Client: The target is a eukaryotic small GTP-binding protein domain: MAFFTWLWDWLLWMFWATEMDVTIVGLQNAGKTSLLRVLAGGEFTIDSVPTIAFNKKEVKKGHVSIKCWDIGGQPRFRSMWERYCRDVNAIIFVVDAADKDAVPVAKEELHALLEKDTLASIPLLVLGNKSDLREKMSVDELIEGLELKKVVGREISCYGVSAKAETNLEAVLQWLVARSGK

The starting minibinder is: SSAEIARRFLARLRRYEAELERLEAEYERARSSAELEAIAERVMRVADRVKETARRVRAREFSPEDRRRLRRQAIKLMLMITDLMMRILARLAQ

Computed backbone of the complex, before any changes:
Amino acid sequence: MAFFTWLWDWLLWMFWATEMDVTIVGLQNAGKTSLLRVLAGGEFTIDSVPTIAFNKKEVKKGHVSIKCWDIGGQPRFRSMWERYCRDVNAIIFVVDAADKDAVPVAKEELHALLEKDTLASIPLLVLGNKSDLREKMSVDELIEGLELKKVVGREISCYGVSAKAETNLEAVLQWLVARSGK
Amino acid sequence: SSAEIARRFLARLRRYEAELERLEAEYERARSSAELEAIAERVMRVADRVKETARRVRAREFSPEDRRRLRRQAIKLMLMITDLMMRILARLAQ
């Protein structure tokens, strides 16, 4: 449908026309790289930037920057997370909604990240990725399993999406644009 | 001066807001797919004007205050356009 193609192109334009720094985090294989590719629109170069602790992926155009990195499995690097999340407009935490066994670890890593005082005011968007799969967790199950109701003092939202199927990504772009600038 | 130019851009963006408000009212009254498609095409034309205005604003320097006012108004329009198009598409898909 021509109008839907127009809407997606408009949403991408709108997002990249703003001023915004975004950090995307989550466990390995949660779908962060697929999400980053869809937001980048295929014409952007995703840079892999090595660090002492891990590889970071980054897309940058105009006044928008998206940084993406894996969280979890190495607690000794938690002290460096502040460096990569400092002063961003939003943190996106991606969870594989089809992987119930990962939820306890994702919960621990998410709350460890949020304990950093320097990050306290930054809006959080939790995405349950792979929502197109049949045996997936609902948004309510993710809220319960990740204990999101215990998060206080910051704006928090939780959406189900699929980077592969490109479902509900319009809501993500709208959420981000509403929080652009300072 | 840059302040006069900023006021002219703001006035232009406010005219687009008024047009979107009229399109929103037409949307609420629309009964047919043909009416919805016509409204969608007009929203797309407003979106083109917003994109061109944003390009012109980005090419100039403004005071921090004027830049914030222009950005806030442009984001408001962008979200209005998005919301209305999403609602139109939802009805067209029914």

Consultant: Every structure and binding effect discussed here comes from computation rather than measurement.

Client: The first step is R71H, in the binder's third helix, where Arg71 forms a salt bridge with target Glu19. Is the variant a tighter or a looser binder?

Consultant: Tighter, by prediction, so the swap is kept. His71 hydrogen-bonds to target Ser180 and rests against Gly181, while binder Leu79 gains target Gln174 and Val177, and binder Met86 gains Glu170. The compact ring may let this helix settle closer.

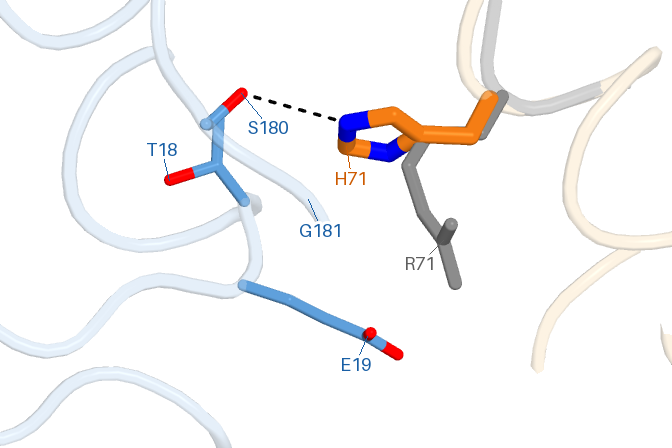
R71H, with the old side chain gray, the new one orange, and target Glu19, Ser180 and Gly181 blue. Throughout, dashed lines are the polar contacts of just the one model drawn; the text counts only contacts that most of the models share.

Client: In the binder's second helix, Lys51 lies against target Trp10 and Trp13. Would K51V be preferred over the best design so far?

Consultant: No, its predicted binding is far worse. No reliable bound arrangement emerges, so there are no contacts to interpret. Lysine's long hydrocarbon stretch may cover the tryptophans as valine cannot, and valine also suits helices less well.

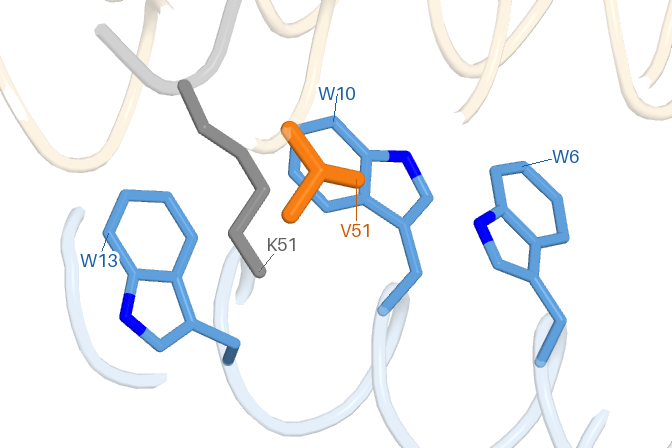
K51V beside target Trp6, Trp10 and Trp13.

Client: Binder Leu79 touches target Gln174, Val177 and Ala178. Does L79V gain or lose affinity?

Consultant: It loses predicted affinity. Val79 makes no lasting contact, and binder Met86 leaves target Glu170. Valine is probably too short to reach this target helix.

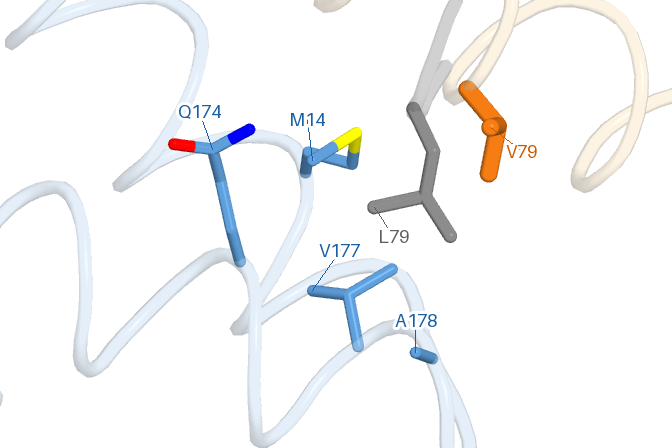
L79V beside target Gln174, Val177 and Ala178.

Client: Does L79I, at that same leucine, make the binder stick better?

Consultant: No, modelled binding is worse. Ile79 retains only target Ala178. Isoleucine matches leucine in size, so shape seems to matter too: like valine, it branches right next to the backbone.

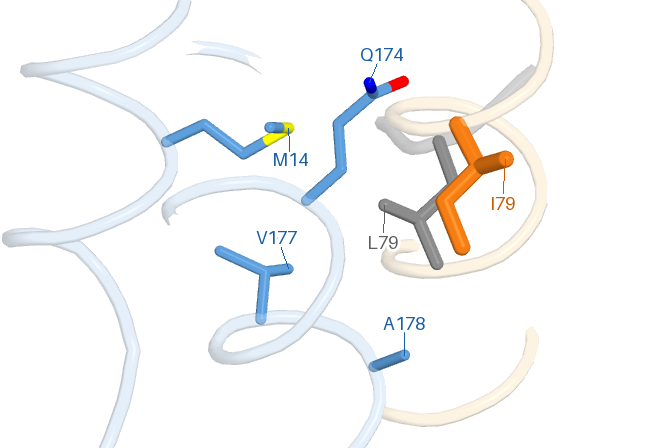
L79I beside target Gln174, Val177 and Ala178.

Client: Binder Ala54 sits against target Trp13. Would you expect A54R to improve, impair or maintain binding?

Consultant: It likely impairs binding. Arg54 keeps Trp13 and hydrogen-bonds to the backbone of target Ala17. Binder Thr82 gains target Leu11, but binder Leu79 loses Gln174. The new bond may not repay the cost of confining a long, charged side chain.

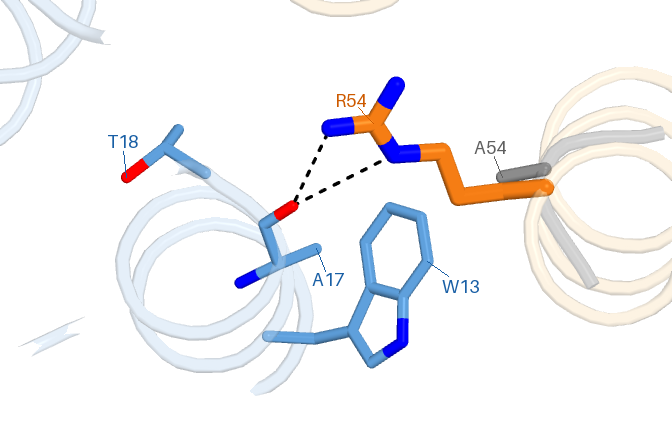
A54R near target Trp13, Ala17 and Thr18.

Client: Binder Ile81 leans on target Trp10. Does the I81E variant bind more tightly?

Consultant: No, computed binding is weaker. Glu81 only grazes Trp10, and elsewhere the binder gains contacts at target Leu7 and Leu11 while losing others at Glu170 and Gln174. A carboxylate is probably a poor replacement for hydrocarbon against this ring.

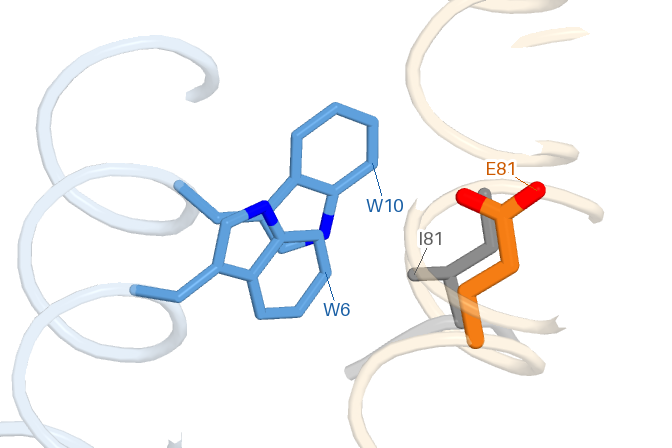
I81E near target Trp6 and Trp10.

Client: Binder Met78 nestles among target Trp10, Trp13 and Met14. Is M78Y tighter or looser than the best design so far?

Consultant: It is predicted to be tighter, and is carried forward with His71. Tyr78 touches the same residues, so the contacts alone don't explain the gain. A broad, rigid ring may fill this aromatic patch better.

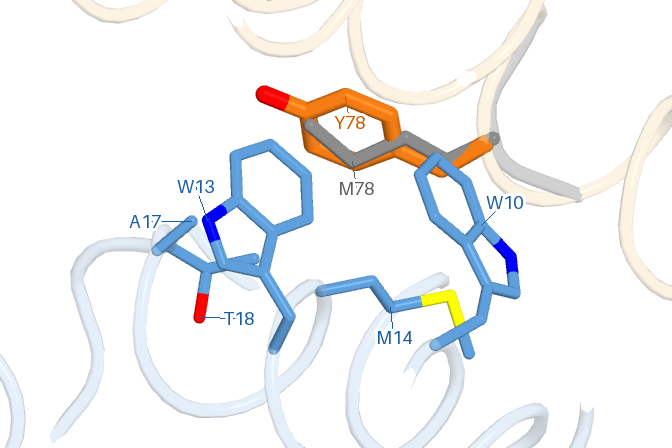
M78Y among target Trp10, Trp13 and Met14.

Client: With Tyr78 in place, binder Leu79 touches target Val177 and Ala178. Would L79I be preferred in this setting?

Consultant: No, the best design so far is predicted to bind far better. Ile79 again reaches only Ala178, which supports the argument from shape, though it doesn't explain the larger penalty.

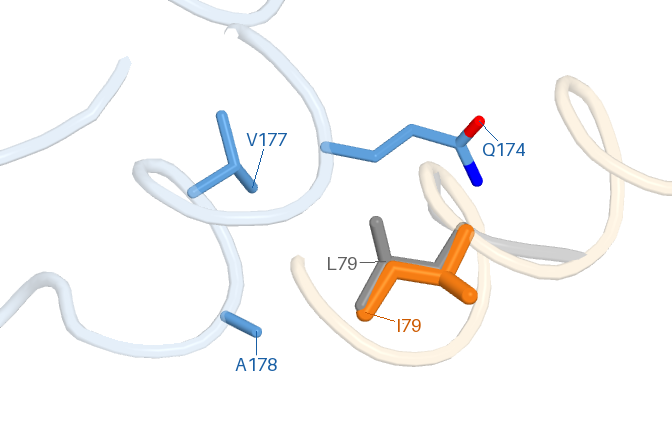
L79I in the Tyr78 design, near target Gln174, Val177 and Ala178.

Client: Binder Arg58 hydrogen-bonds to the backbone of target Ala17. Does R58Y gain or lose affinity?

Consultant: It loses affinity in the prediction. Tyr58 hardly reaches Ala17, and although some contacts form elsewhere, binder Ala54 and Tyr78 both leave target Trp13. Arginine's flexible reach to the backbone may hold this edge of the interface in position.

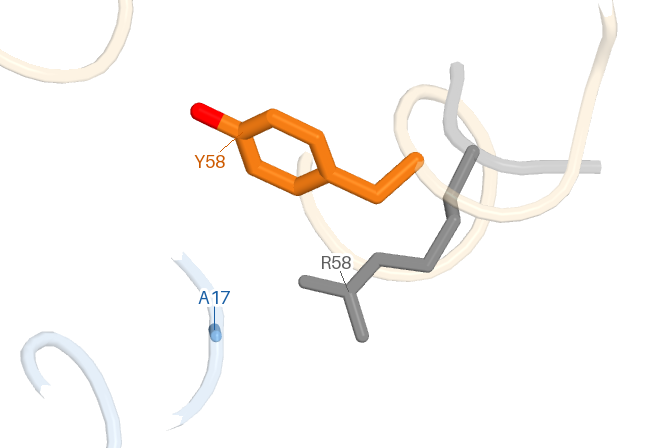
R58Y near target Ala17.

Client: Binder Leu89 meets target Phe3, Phe4 and Leu7. Does L89D help the binder stick?

Consultant: No, it makes predicted binding worse. Asp89 keeps only Phe3, and binder Glu37, Glu41 and Leu92 all lose that ring. A short, charged side chain probably cannot hold this oily cluster together.

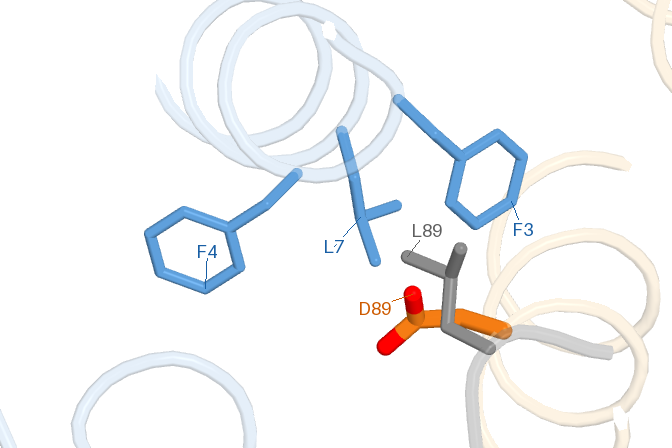
L89D beside target Phe3, Phe4 and Leu7.

Client: Binder His71 bonds to target Ser180 and touches Gly181. Would restoring arginine with H71R improve, impair or maintain binding?

Consultant: It is expected to impair binding. Arg71 recovers the salt bridge to target Glu19 and still touches Gly181, but the Ser180 bond goes, and binder Ile75 loses target Val177. Histidine's fit again seems worth more than the charge pair.

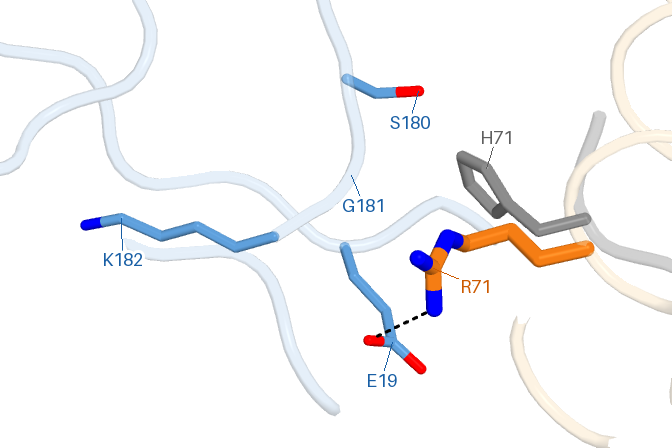
H71R near target Glu19, Ser180 and Gly181.

Client: Binder Arg67 only brushes target Glu19. Does the R67F variant bind more tightly?

Consultant: No, modelled binding is much weaker. Phe67 presses against Glu19, while binder His71 loses its Ser180 bond and Gly181 contact, and binder Ile75 loses target Val177. A nonpolar ring is a poor partner for an acid, and may dislodge its neighbors.

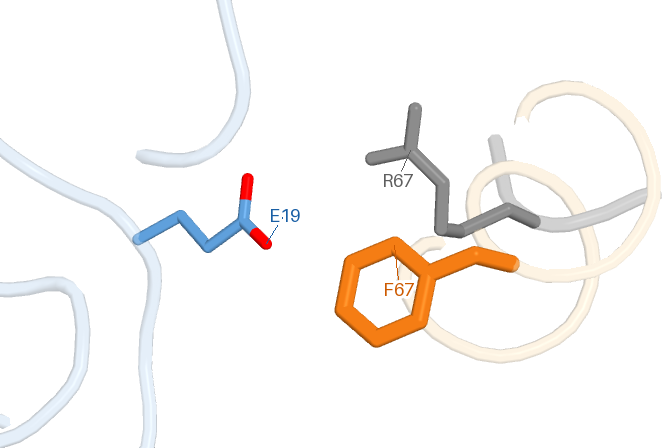
R67F near target Glu19.

Client: Binder Ile75 contacts target Thr18 and Val177. Does I75V give a tighter or a looser binder?

Consultant: Tighter, as computed, so this swap is kept too. Val75 holds on to Val177, and binder Tyr78 takes over the contact with Thr18. Trimming one carbon may make room for the tyrosine.

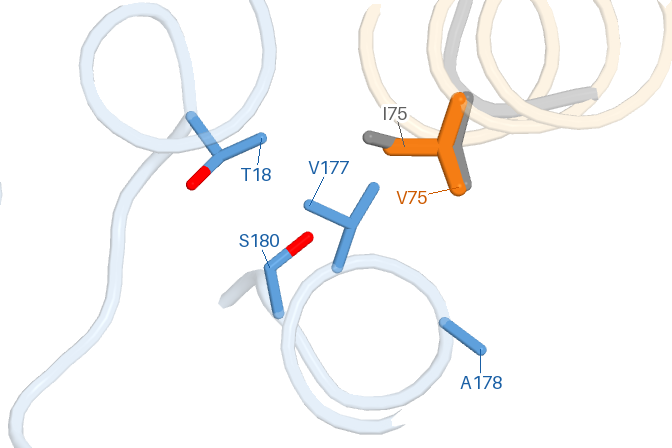
I75V near target Thr18 and Val177.

Client: Binder Ala40 adjoins target Phe3. Would A40I be preferred over the best design so far?

Consultant: No, predicted binding is about equal, so alanine stays. Ile40 touches Phe3, but binder Glu41 and Leu92 no longer do. The added bulk seems merely to trade contacts.

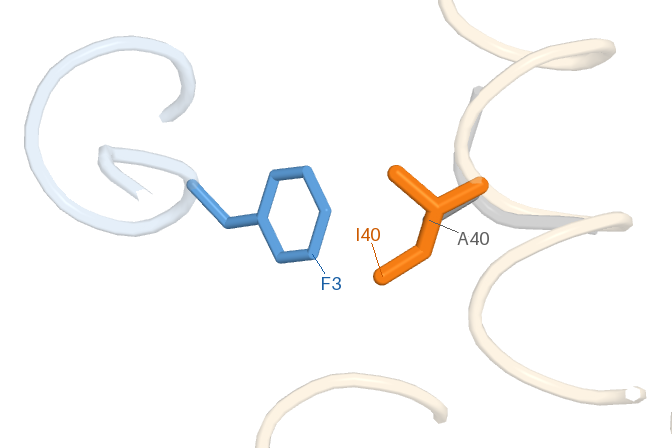
A40I beside target Phe3.

Client: This step returns to binder Leu89, against target Phe3, Phe4 and Leu7. Does L89I gain or lose affinity?

Consultant: Neither; computed affinity is essentially unchanged, and leucine stays. Ile89 keeps Phe3 and Leu7 but loses Phe4. Binder His71 adds a bond to the backbone of target Ser180, and binder Ile81 reaches Trp6. Given the aspartate result, nonpolar character probably matters more here than exact shape.

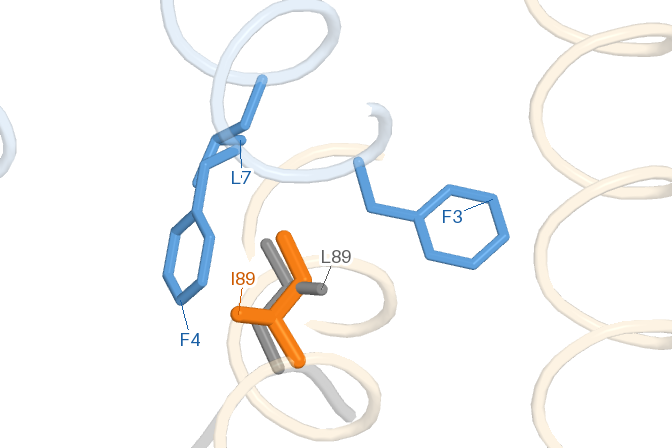
L89I beside target Phe3, Phe4 and Leu7.

Client: Binder Met86 touches target Leu7 and Glu170. Does M86P make the binder stick better?

Consultant: No, predicted binding is worse. Pro86 keeps only Leu7, contacts along the binder's second helix shift, and binder Tyr78 loses target Trp13 and Thr18. Proline lacks a backbone hydrogen-bond donor and may distort the third helix.

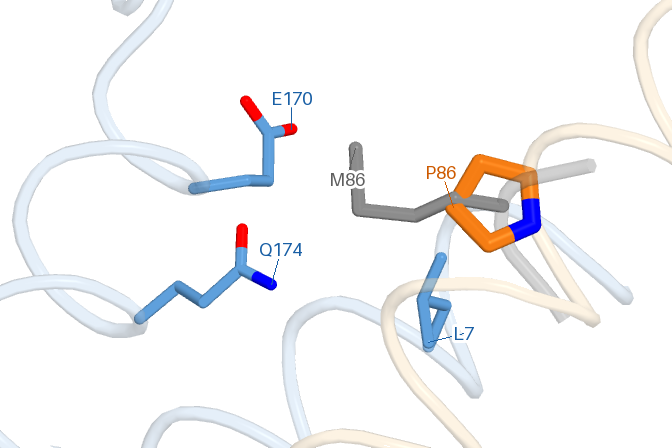
M86P near target Leu7, Glu170 and Gln174.

Client: Which design comes out best overall?

Consultant: The one carrying R71H, I75V and M78Y, which has a confidently modelled interface and is predicted to bind far better than the start: SSAEIARRFLARLRRYEAELERLEAEYERARSSAELEAIAERVMRVADRVKETARRVRAREFSPEDRRRLHRQAVKLYLMITDLMMRILARLAQ

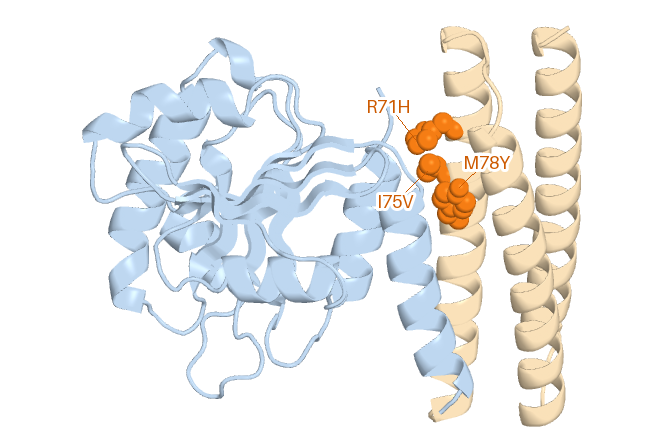
The whole final complex, with the target pale blue, the binder pale orange, and binder His71, Val75 and Tyr78 as orange spheres.

Client: So what does this target want from a binder?

Consultant: The predictions favor two helices covering the target's hydrophobic stretch from Phe3 to Met14, with one also reaching the segment from Glu170 to Ser180.

On the binder's third helix, they favor histidine at 71 to bond with target Ser180, a small valine at 75, tyrosine at 78 among the tryptophans, and leucine at 79 against target Val177 and Ala178. Positions 81, 86 and 89 suit nonpolar side chains, with leucine or isoleucine acceptable at 89. On the second helix, they favor a long lysine at 51, a small alanine at 54 and arginine at 58 for its backbone bond. Binder Met44, Ala47 and Met85 also cover the aromatic rings, and Thr82 hydrogen-bonds to target Trp10, though no swap tests those positions.

The predictions argue against acids at 81 or 89, valine at 51, valine or isoleucine at 79, aromatic replacements for Arg58 or Arg67, and proline at 86. They also disfavor arginine at 54 or 71, where a new polar bond comes with lost packing elsewhere.